Designing a minibinder against flagellar FliJ

The target is the flagellar protein FliJ from Methylococcales, and the binder is a 74-residue miniprotein. All structures and binding outcomes here come from a predictive model; none is measured in the laboratory.

Target sequence: MKKSQRIKTIVDIKATQEKNALEVLGAVQRKLQSMQVQVEGLKNYRKEYQDKFDQLGSKGVNVAQLLEFRSFIDKLDKAIIGQEQVLSSMETELKAKRKAWEELHHKTQSLQKVCDSALVAEMKQEAKREQLEQDERASRTGRNNSSGT

Starting design: MESQEKVIREMLRFIRRQFRRVKSSPDSEPRRPFAAKFEPLLKMLLALGDSDEIKEEARRLYRDIEEFMRRRSQ

The two are predicted to dock like this:
């Protein structure tokens, strides 16, 4: 097996790994974007719920209703804070997945260059071998032709 | 520090308590004030839930509320 063929096998393995890493990166990015939208939805809901409760407060609700409302607002705030912490962790994961893909991309590119160089060298050696064979045949033919004295 | 799963579970319990209060009310008017208040939140909680248990509870609660509103709409 020629050197270029051996290197090509490794390049193909690395290219597959690069493709898989890119798919993982894309999946993490899409999930992060979706969760960002959901967190904004929670924030908007919390604001609307607070506004509606303020309107009810002006209409004379009892203490038990006020306490229950405040307890639920606290739960919404905890959910929002928790989801923001999850988003922060996902941003760190996205950075890690991006770095992993970049490293595979650079390795694949470097190996591809080595593979291309090996192929070019092999093609040049084959062309030289063919030219020398043709030159040797022409020399033998010319020597035979000139020997008729 | 309180886990996100625990917080979501507590929010679902709160919504179910409010639903039980509405169900026991002798009110036959064709309105959906409860649904307008809590359905958007339930949809968000369903999307945010990580465990199959929480997602199934959110789905059950949503279906129960829709069925109740449908009966009242007659």
């Amino acid at each position: 097996m020629k050197k270029s063929q051996r290197i090509k096998t490794i390049v193909d393995i690395k290219a597959t790994q690069e493709k898989n890493a890119l798919e993982v990166l894309g999946a993490v990015q899409r999930k992060l974007q979706s969760m960002q939208v959901q967190v904004e939805g929670l924030k908007n809901y919390r604001k609307e719920y607070q506004d509606k409760f303020d309107q009810l407060g002006s209409k004379g609700v009892n203490v038990a209703q006020l306490l229950e409302f405040r307890s639920f607002i606290d739960k919404l705030d905890k959910a929002i804070i928790g989801q923001e912490q999850v988003l922060s962790s996902m941003e760190t994961e996205l950075k890690a997945k991006r770095k992993a893909w970049e490293e595979l991309h650079h390795k694949t590119q470097s190996l591809q260059k080595v593979c291309d160089s090996a192929l070019v060298a092999e093609m040049k050696q084959e062309a030289k071998r063919e030219q020398l064979e043709q030159d040797e045949r022409a020399s033998r033919t010319g020597r035979n032709n000139s020997s008729g004295t | 520090m309180e886990s996100q799963e625990k917080v979501i579970r507590e929010m679902l319990r709160f919504i179910r308590r409010q639903f039980r209060r509405v169900k026991s009310s002798p009110d036959s008017e064709p309105r959906r004030p409860f649904a307008a208040k809590f359905e958007p939140l339930l949809k968000m909680l369903l999307a945010l839930g990580d465990s199959d248990e929480i997602k199934e509870e959110a789905r059950r609660l949503y279906r129960d509320i829709e069925e109740f509103m449908r009966r009242r709409s007659q």

The starting design lays two helices against a helical face of FliJ. Binder helix 1 runs from target Gln83 past Ala79, Lys75 and Phe72 to Glu68, while helix 2 covers target Gln38, Leu42, Tyr45 and Tyr49. Binder Glu2 and Arg21 form salt bridges with target Lys78 and Glu68, respectively. Every swap is made in the binder, and each mutant is compared with the parent sequence, meaning the best design so far.

Mutant 1. What does P40D do, given that Pro40 in helix 2 has no lasting contact with the target? Prediction: The mutant is inferior by the score. The model cannot place it reliably on FliJ. Contacts offer no explanation, though a new charge near the interface may be unwelcome.

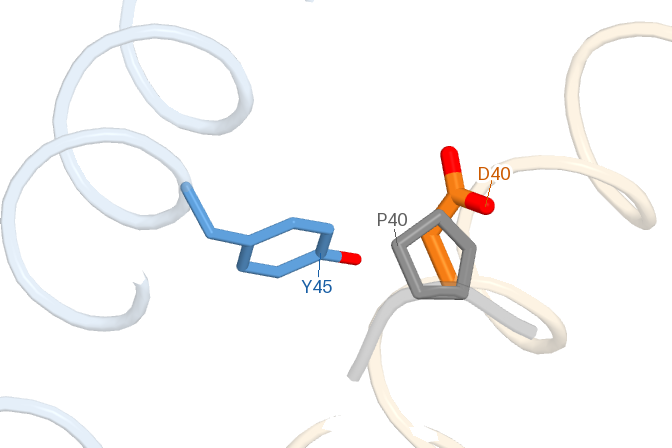
P40D near target Tyr45, with the old side chain in gray, the new one in orange and target residues in blue. Dashes in these pictures mark polar contacts in a single prediction; only those that persist from model to model count as bonds in the text.

Mutant 2. Loop residue Glu2 pairs with target Lys78, while Gln4 hydrogen-bonds to the backbone of target Ala79 and touches Gly82 and Gln83. What follows from E2P with Q4E? Prediction: The modelled interface deteriorates, and the binder's position becomes uncertain. Proline cannot form the salt bridge and glutamate lacks glutamine's hydrogen-bond donor, so either swap could be responsible.

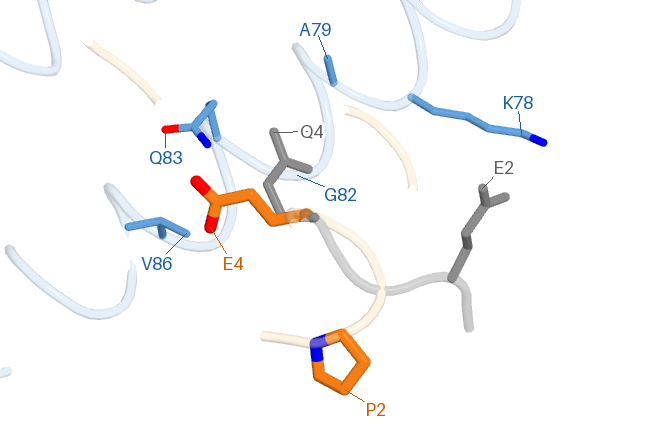
Q4E and E2P overlaid on the parent's pose, with target Lys78, Ala79, Gly82 and Gln83.

Mutant 3. How does L48Y fare where Leu48 of helix 2 rests against target Gln38, Leu42 and Gln83? Prediction: Predicted binding is weaker, with no dependable docking arrangement. Tyrosine's long, rigid side chain may be too bulky for this spot between the target helices.

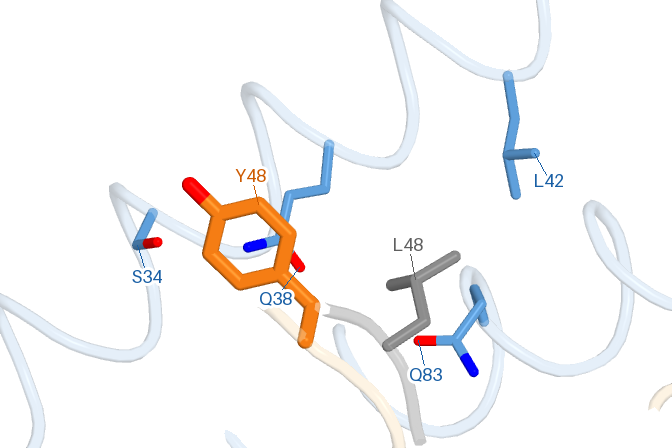
L48Y overlaid on the parent's pose, with target Gln38, Leu42 and Gln83.

Mutant 4. Glu2 pairs with target Lys78, and Phe14 lies against target Glu68 and Phe72. What is the effect of E2D with F14Y? Prediction: The pair is predicted to destabilize the complex, and no convincing placement emerges. A shorter acid may reach the lysine poorly, or the added hydroxyl may fit badly; the two effects are not separated.

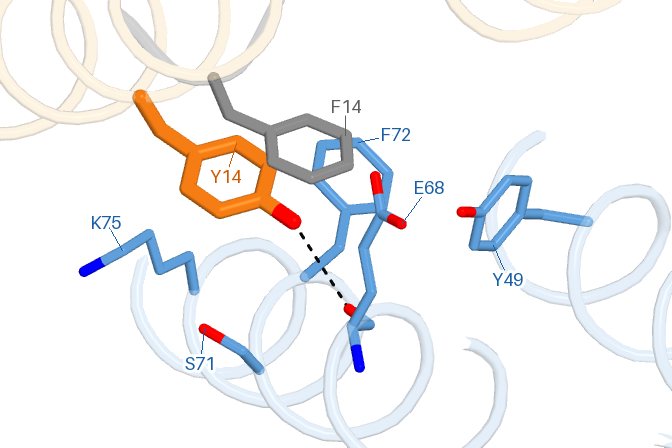
F14Y with target Tyr49, Glu68, Phe72 and Lys75.

Mutant 5. Met11 touches target Phe72, Lys75 and Leu76, and Gln18 hydrogen-bonds to target Glu68. What happens with M11L and Q18M? Prediction: The modelled interface improves, and both swaps enter the parent sequence. Leu11 keeps the same neighbors, Met18 leans on Glu68 without the hydrogen bond, and binder Leu41 now reaches target Leu76. Snugger nonpolar packing is a plausible cause, but neither swap can be credited alone.

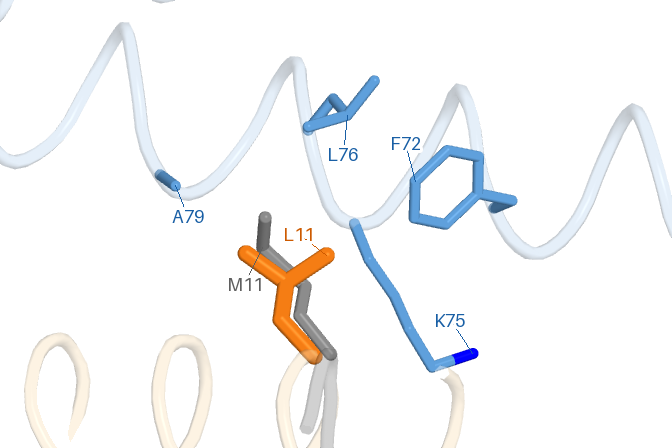
M11L with target Phe72, Lys75, Leu76 and Ala79.

Mutant 6. What comes of F14M, which replaces the ring lying against target Glu68 and Phe72? Prediction: Predicted binding is stronger, so Met14 is carried forward. It touches target Ser71, Phe72 and Lys75. Binder Ile15 also reaches Phe72, Glu2 adds a salt bridge to Lys75, and Gln4 hydrogen-bonds to Gln83. A flexible nonpolar chain probably lets helix 1 settle more closely than the rigid ring does.

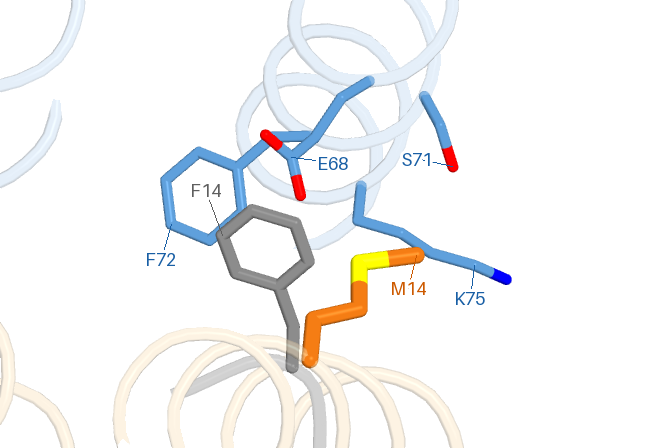
F14M with target Glu68, Ser71, Phe72 and Lys75.

Mutant 7. Ile8 makes no regular target contact, while Met44 covers target Gly41, Leu42 and Tyr45. How do I8F and M44I affect the complex? Prediction: This mutant is superior by the score and becomes the parent sequence. Phe8 reaches target Ala79 and Gln83, Ile44 retains Gly41 and Leu42, and binder Leu48 trades target Leu42 for Met35. The ring plausibly fills unused space beside the small alanine, although the benefit belongs to the pair.

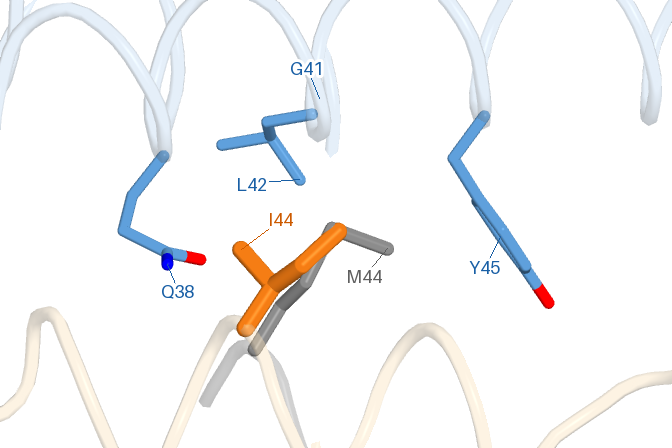
M44I with target Gln38, Gly41, Leu42 and Tyr45.

Mutant 8. Val7 meets target Lys78 and Ala79, and Ile44 meets target Gly41 and Leu42. What do V7A and I44S do together? Prediction: Predicted binding is reduced. Ala7 keeps its neighbors, and Ser44 touches Leu42 and hydrogen-bonds to target Gln38. However, binder Glu2 loses both salt bridges and Leu41 leaves target Leu76. The smaller side chains probably give up more packing than a hydrogen bond repays.

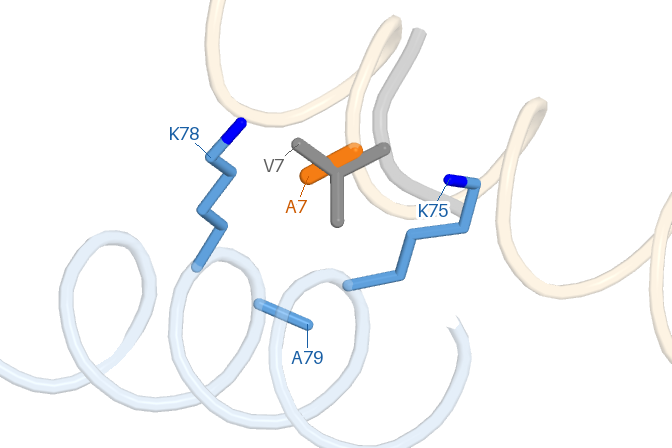
V7A with target Lys75, Lys78 and Ala79.

Mutant 9. How does the complex respond to M14R, where Met14 nestles among target Ser71, Phe72 and Lys75? Prediction: The mutant is far inferior by the score, and the model finds no trustworthy fit. Arginine likely forces a positive charge into a nonpolar contact, right beside the positive Lys75.

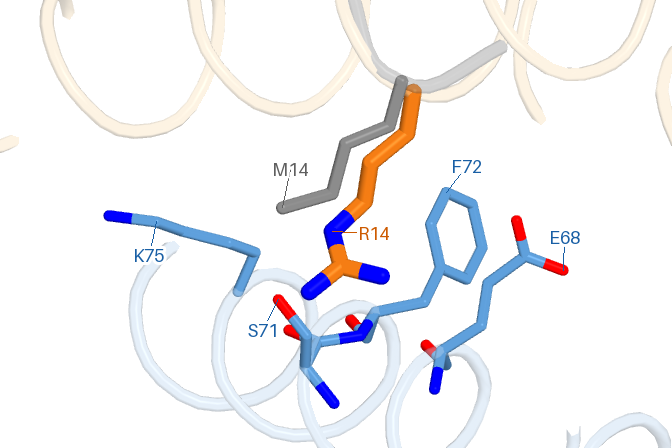
M14R overlaid on the parent's pose, with target Glu68, Ser71, Phe72 and Lys75.

Mutant 10. Leu11 sits against target Phe72, Lys75 and Leu76. Lys37 touches target Tyr49 and hydrogen-bonds through its backbone to Tyr45. What results from L11N with K37V? Prediction: The modelled interface deteriorates sharply, leaving the binding mode unresolved. Polar asparagine in the hydrophobic center is a likely culprit, but valine, short and less suited to helices, may contribute.

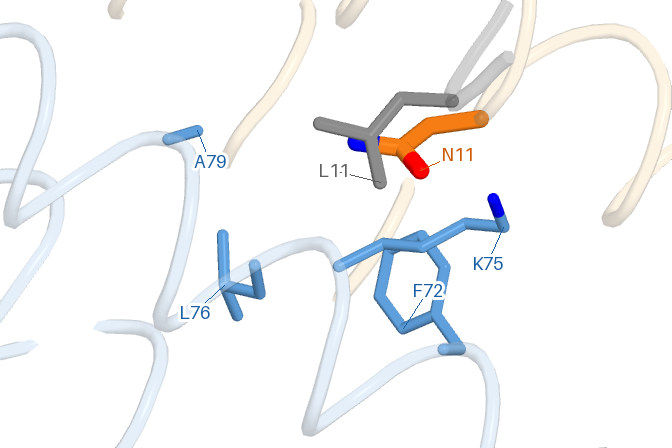
L11N with target Phe72, Lys75, Leu76 and Ala79.

Mutant 11. What does S28R do at a loop position with no persistent target contact? Prediction: Predicted binding is essentially unchanged, and the parent sequence stays. Arg28 also stays clear of FliJ, so its charge presumably has little to act on.

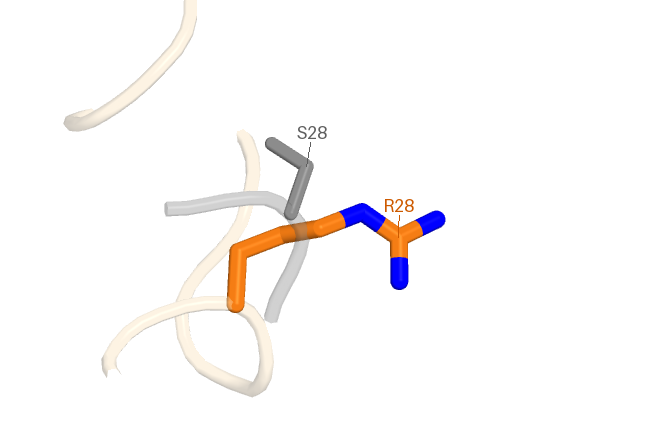
S28R, with no target residue close enough to be drawn.

Mutant 12. In the current parent sequence, Gln4 touches target Gly82, and Met18 touches target Glu68 and Phe72. What about Q4N with M18Y? Prediction: The mutant is about level by the score and is not kept. Asn4 still meets Gly82, and Tyr18 retains only Phe72. Both positions lie toward the ends of the contact strip, which may explain their tolerance.

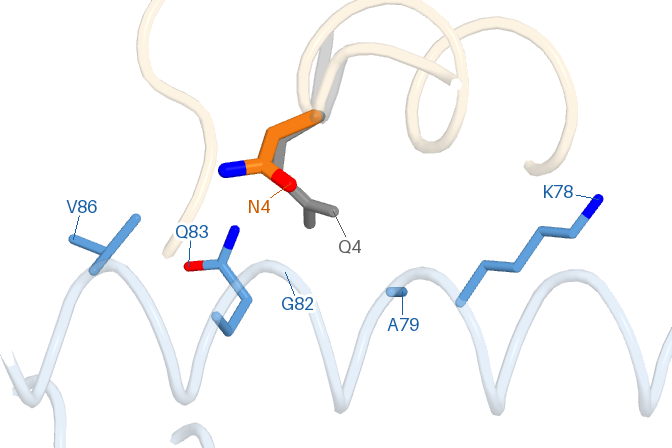
Q4N with target Ala79, Gly82 and Gln83.

Mutant 13. Glu10 lies against target Lys75 and forms a salt bridge with it, while Lys37 engages target Tyr45 and Tyr49. How do E10D and K37R compare? Prediction: The modelled interface holds steady, and neither swap is adopted. Both new residues preserve the charges and contacts of the old, which probably explains the tie. Binder Lys6 comes near the like-charged Lys75 without evident net cost.

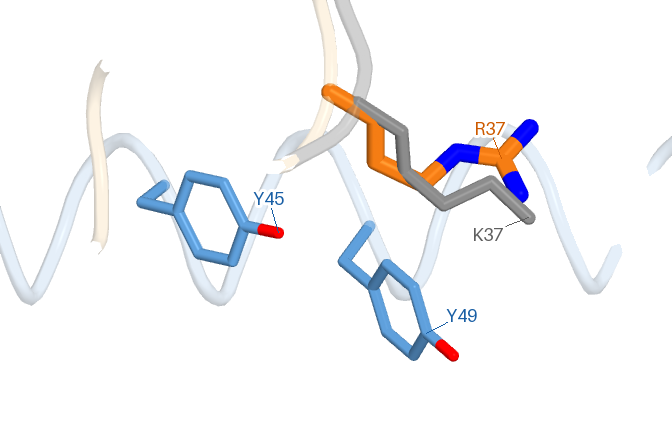
K37R with target Tyr45 and Tyr49.

Mutant 14. What happens with E10A and I44L, given that Glu10 pairs with target Lys75 and Ile44 covers target Gly41 and Leu42? Prediction: Predicted binding stays about the same, as does the parent sequence. Ala10 touches Lys75 without a salt bridge, and Leu44 adds target Gln38 to its neighbors. The bridge seems dispensable, unless leucine is offsetting its loss.

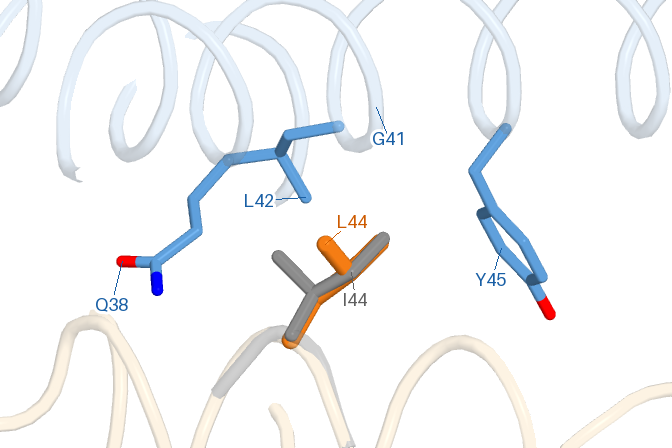
I44L with target Gln38, Gly41, Leu42 and Tyr45.

Mutant 15. Phe8 rests on target Ala79 and Gln83, and Leu41 spans target Tyr45, Phe72 and Leu76. What is the outcome of F8Y with L41V? Prediction: These swaps are predicted to destabilize the complex. Tyr8 keeps Ala79 and hydrogen-bonds to Gln83. Val41 reaches only Tyr45, which binder Pro40 now also touches. Valine is probably too short to span both target helices, though a cost from tyrosine cannot be excluded.

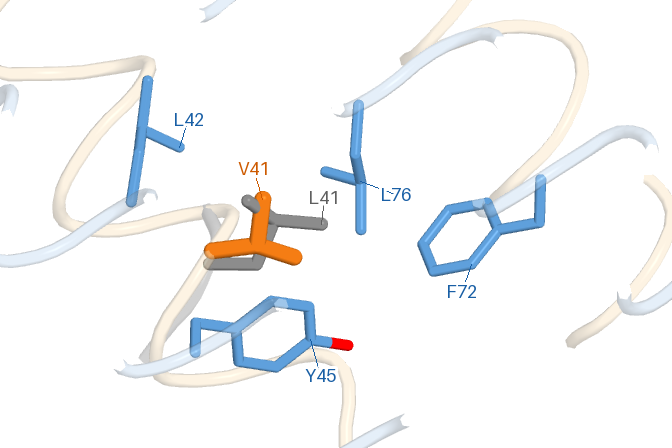
L41V with target Leu42, Tyr45, Phe72 and Leu76.

Mutant 16. With Phe8 against target Ala79 and Gln83, and Lys37 against target Tyr45 and Tyr49, what do F8V and K37R bring? Prediction: Predicted binding is weaker. Val8 loses hold of the target, and Arg37 keeps its backbone bond but trades Tyr49 for the like-charged target Lys52. Binder Gln4 and Phe34 gain contacts with target Gln83 and Leu56, respectively, but Glu2 loses its salt bridges and Leu48 leaves Met35. Since K37R is tolerated in mutant 13, the missing ring is the likelier cause.

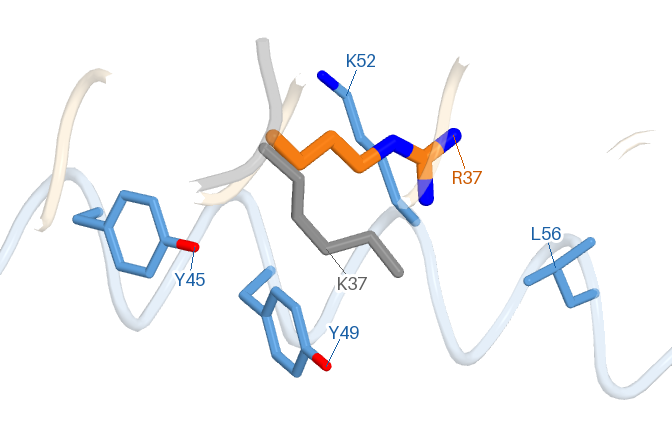
K37R with target Tyr45, Tyr49, Lys52 and Leu56.

Mutant 17. What does M18K change where Met18 touches target Glu68 and Phe72? Prediction: The modelled interface neither improves nor deteriorates appreciably, and Met18 stays. Lys18 forms a salt bridge with Glu68 while still touching Phe72. The charge pair may merely repay the cost of drawing lysine out of water.

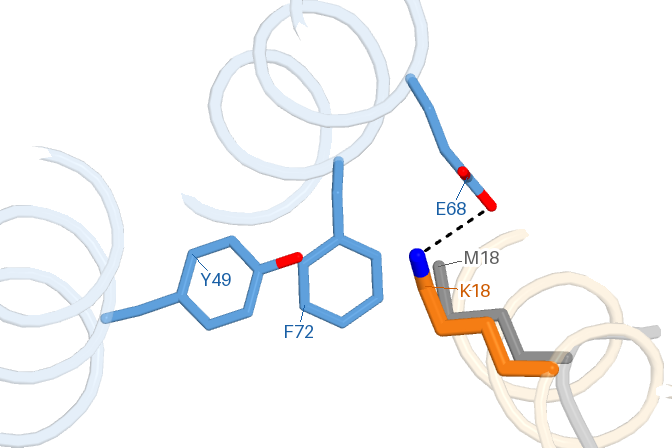
M18K with target Tyr49, Glu68 and Phe72.

The best design overall is mutant 7, carrying I8F, M11L, F14M, Q18M and M44I. It is far superior to the starting design by the score, and its interface is predicted with confidence.

Final design: MESQEKVFRELLRMIRRMFRRVKSSPDSEPRRPFAAKFEPLLKILLALGDSDEIKEEARRLYRDIEEFMRRRSQ

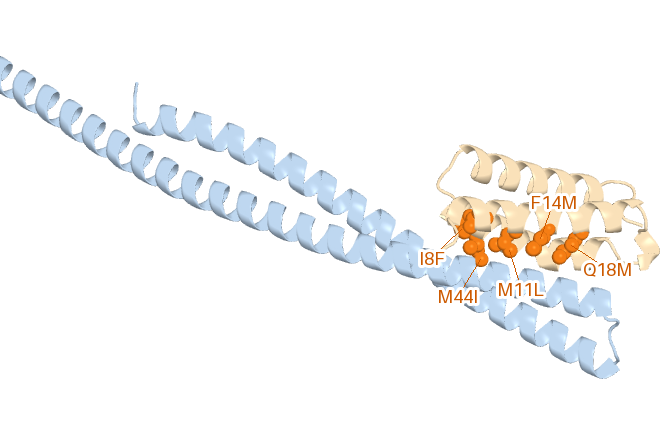
The final complex, with the target in pale blue, the binder in pale orange and side chains that differ from the start as orange spheres.

On this face of FliJ, the predictions favor close nonpolar packing around target Phe72, Leu76 and the carbon chain of Lys75. Binder Leu11, a flexible Met14 and a full-length Leu41 carry this center, supported by Ile15 and Phe38. Farther along, they favor a large ring at binder position 8 over target Ala79 and Gln83, isoleucine or leucine at 44 over Gly41 and Leu42, and leucine at 48 beside Met35 and Gln38.

The rim appears more forgiving. Binder position 18 accepts methionine, tyrosine or lysine, and positions 4 and 10 tolerate the shorter residues tried. Binder Glu2, facing target Lys75 and Lys78, and Arg21, facing Glu68, supply complementary charges, although neither is tested alone.

The predictions argue against arginine at 14, tyrosine at 48 and aspartate at 40. On the less direct evidence of paired swaps, they also disfavor a polar residue at 11 and smaller side chains at 8, 41 and 44, where the new hydrogen bonds seen do not appear to make up for lost packing.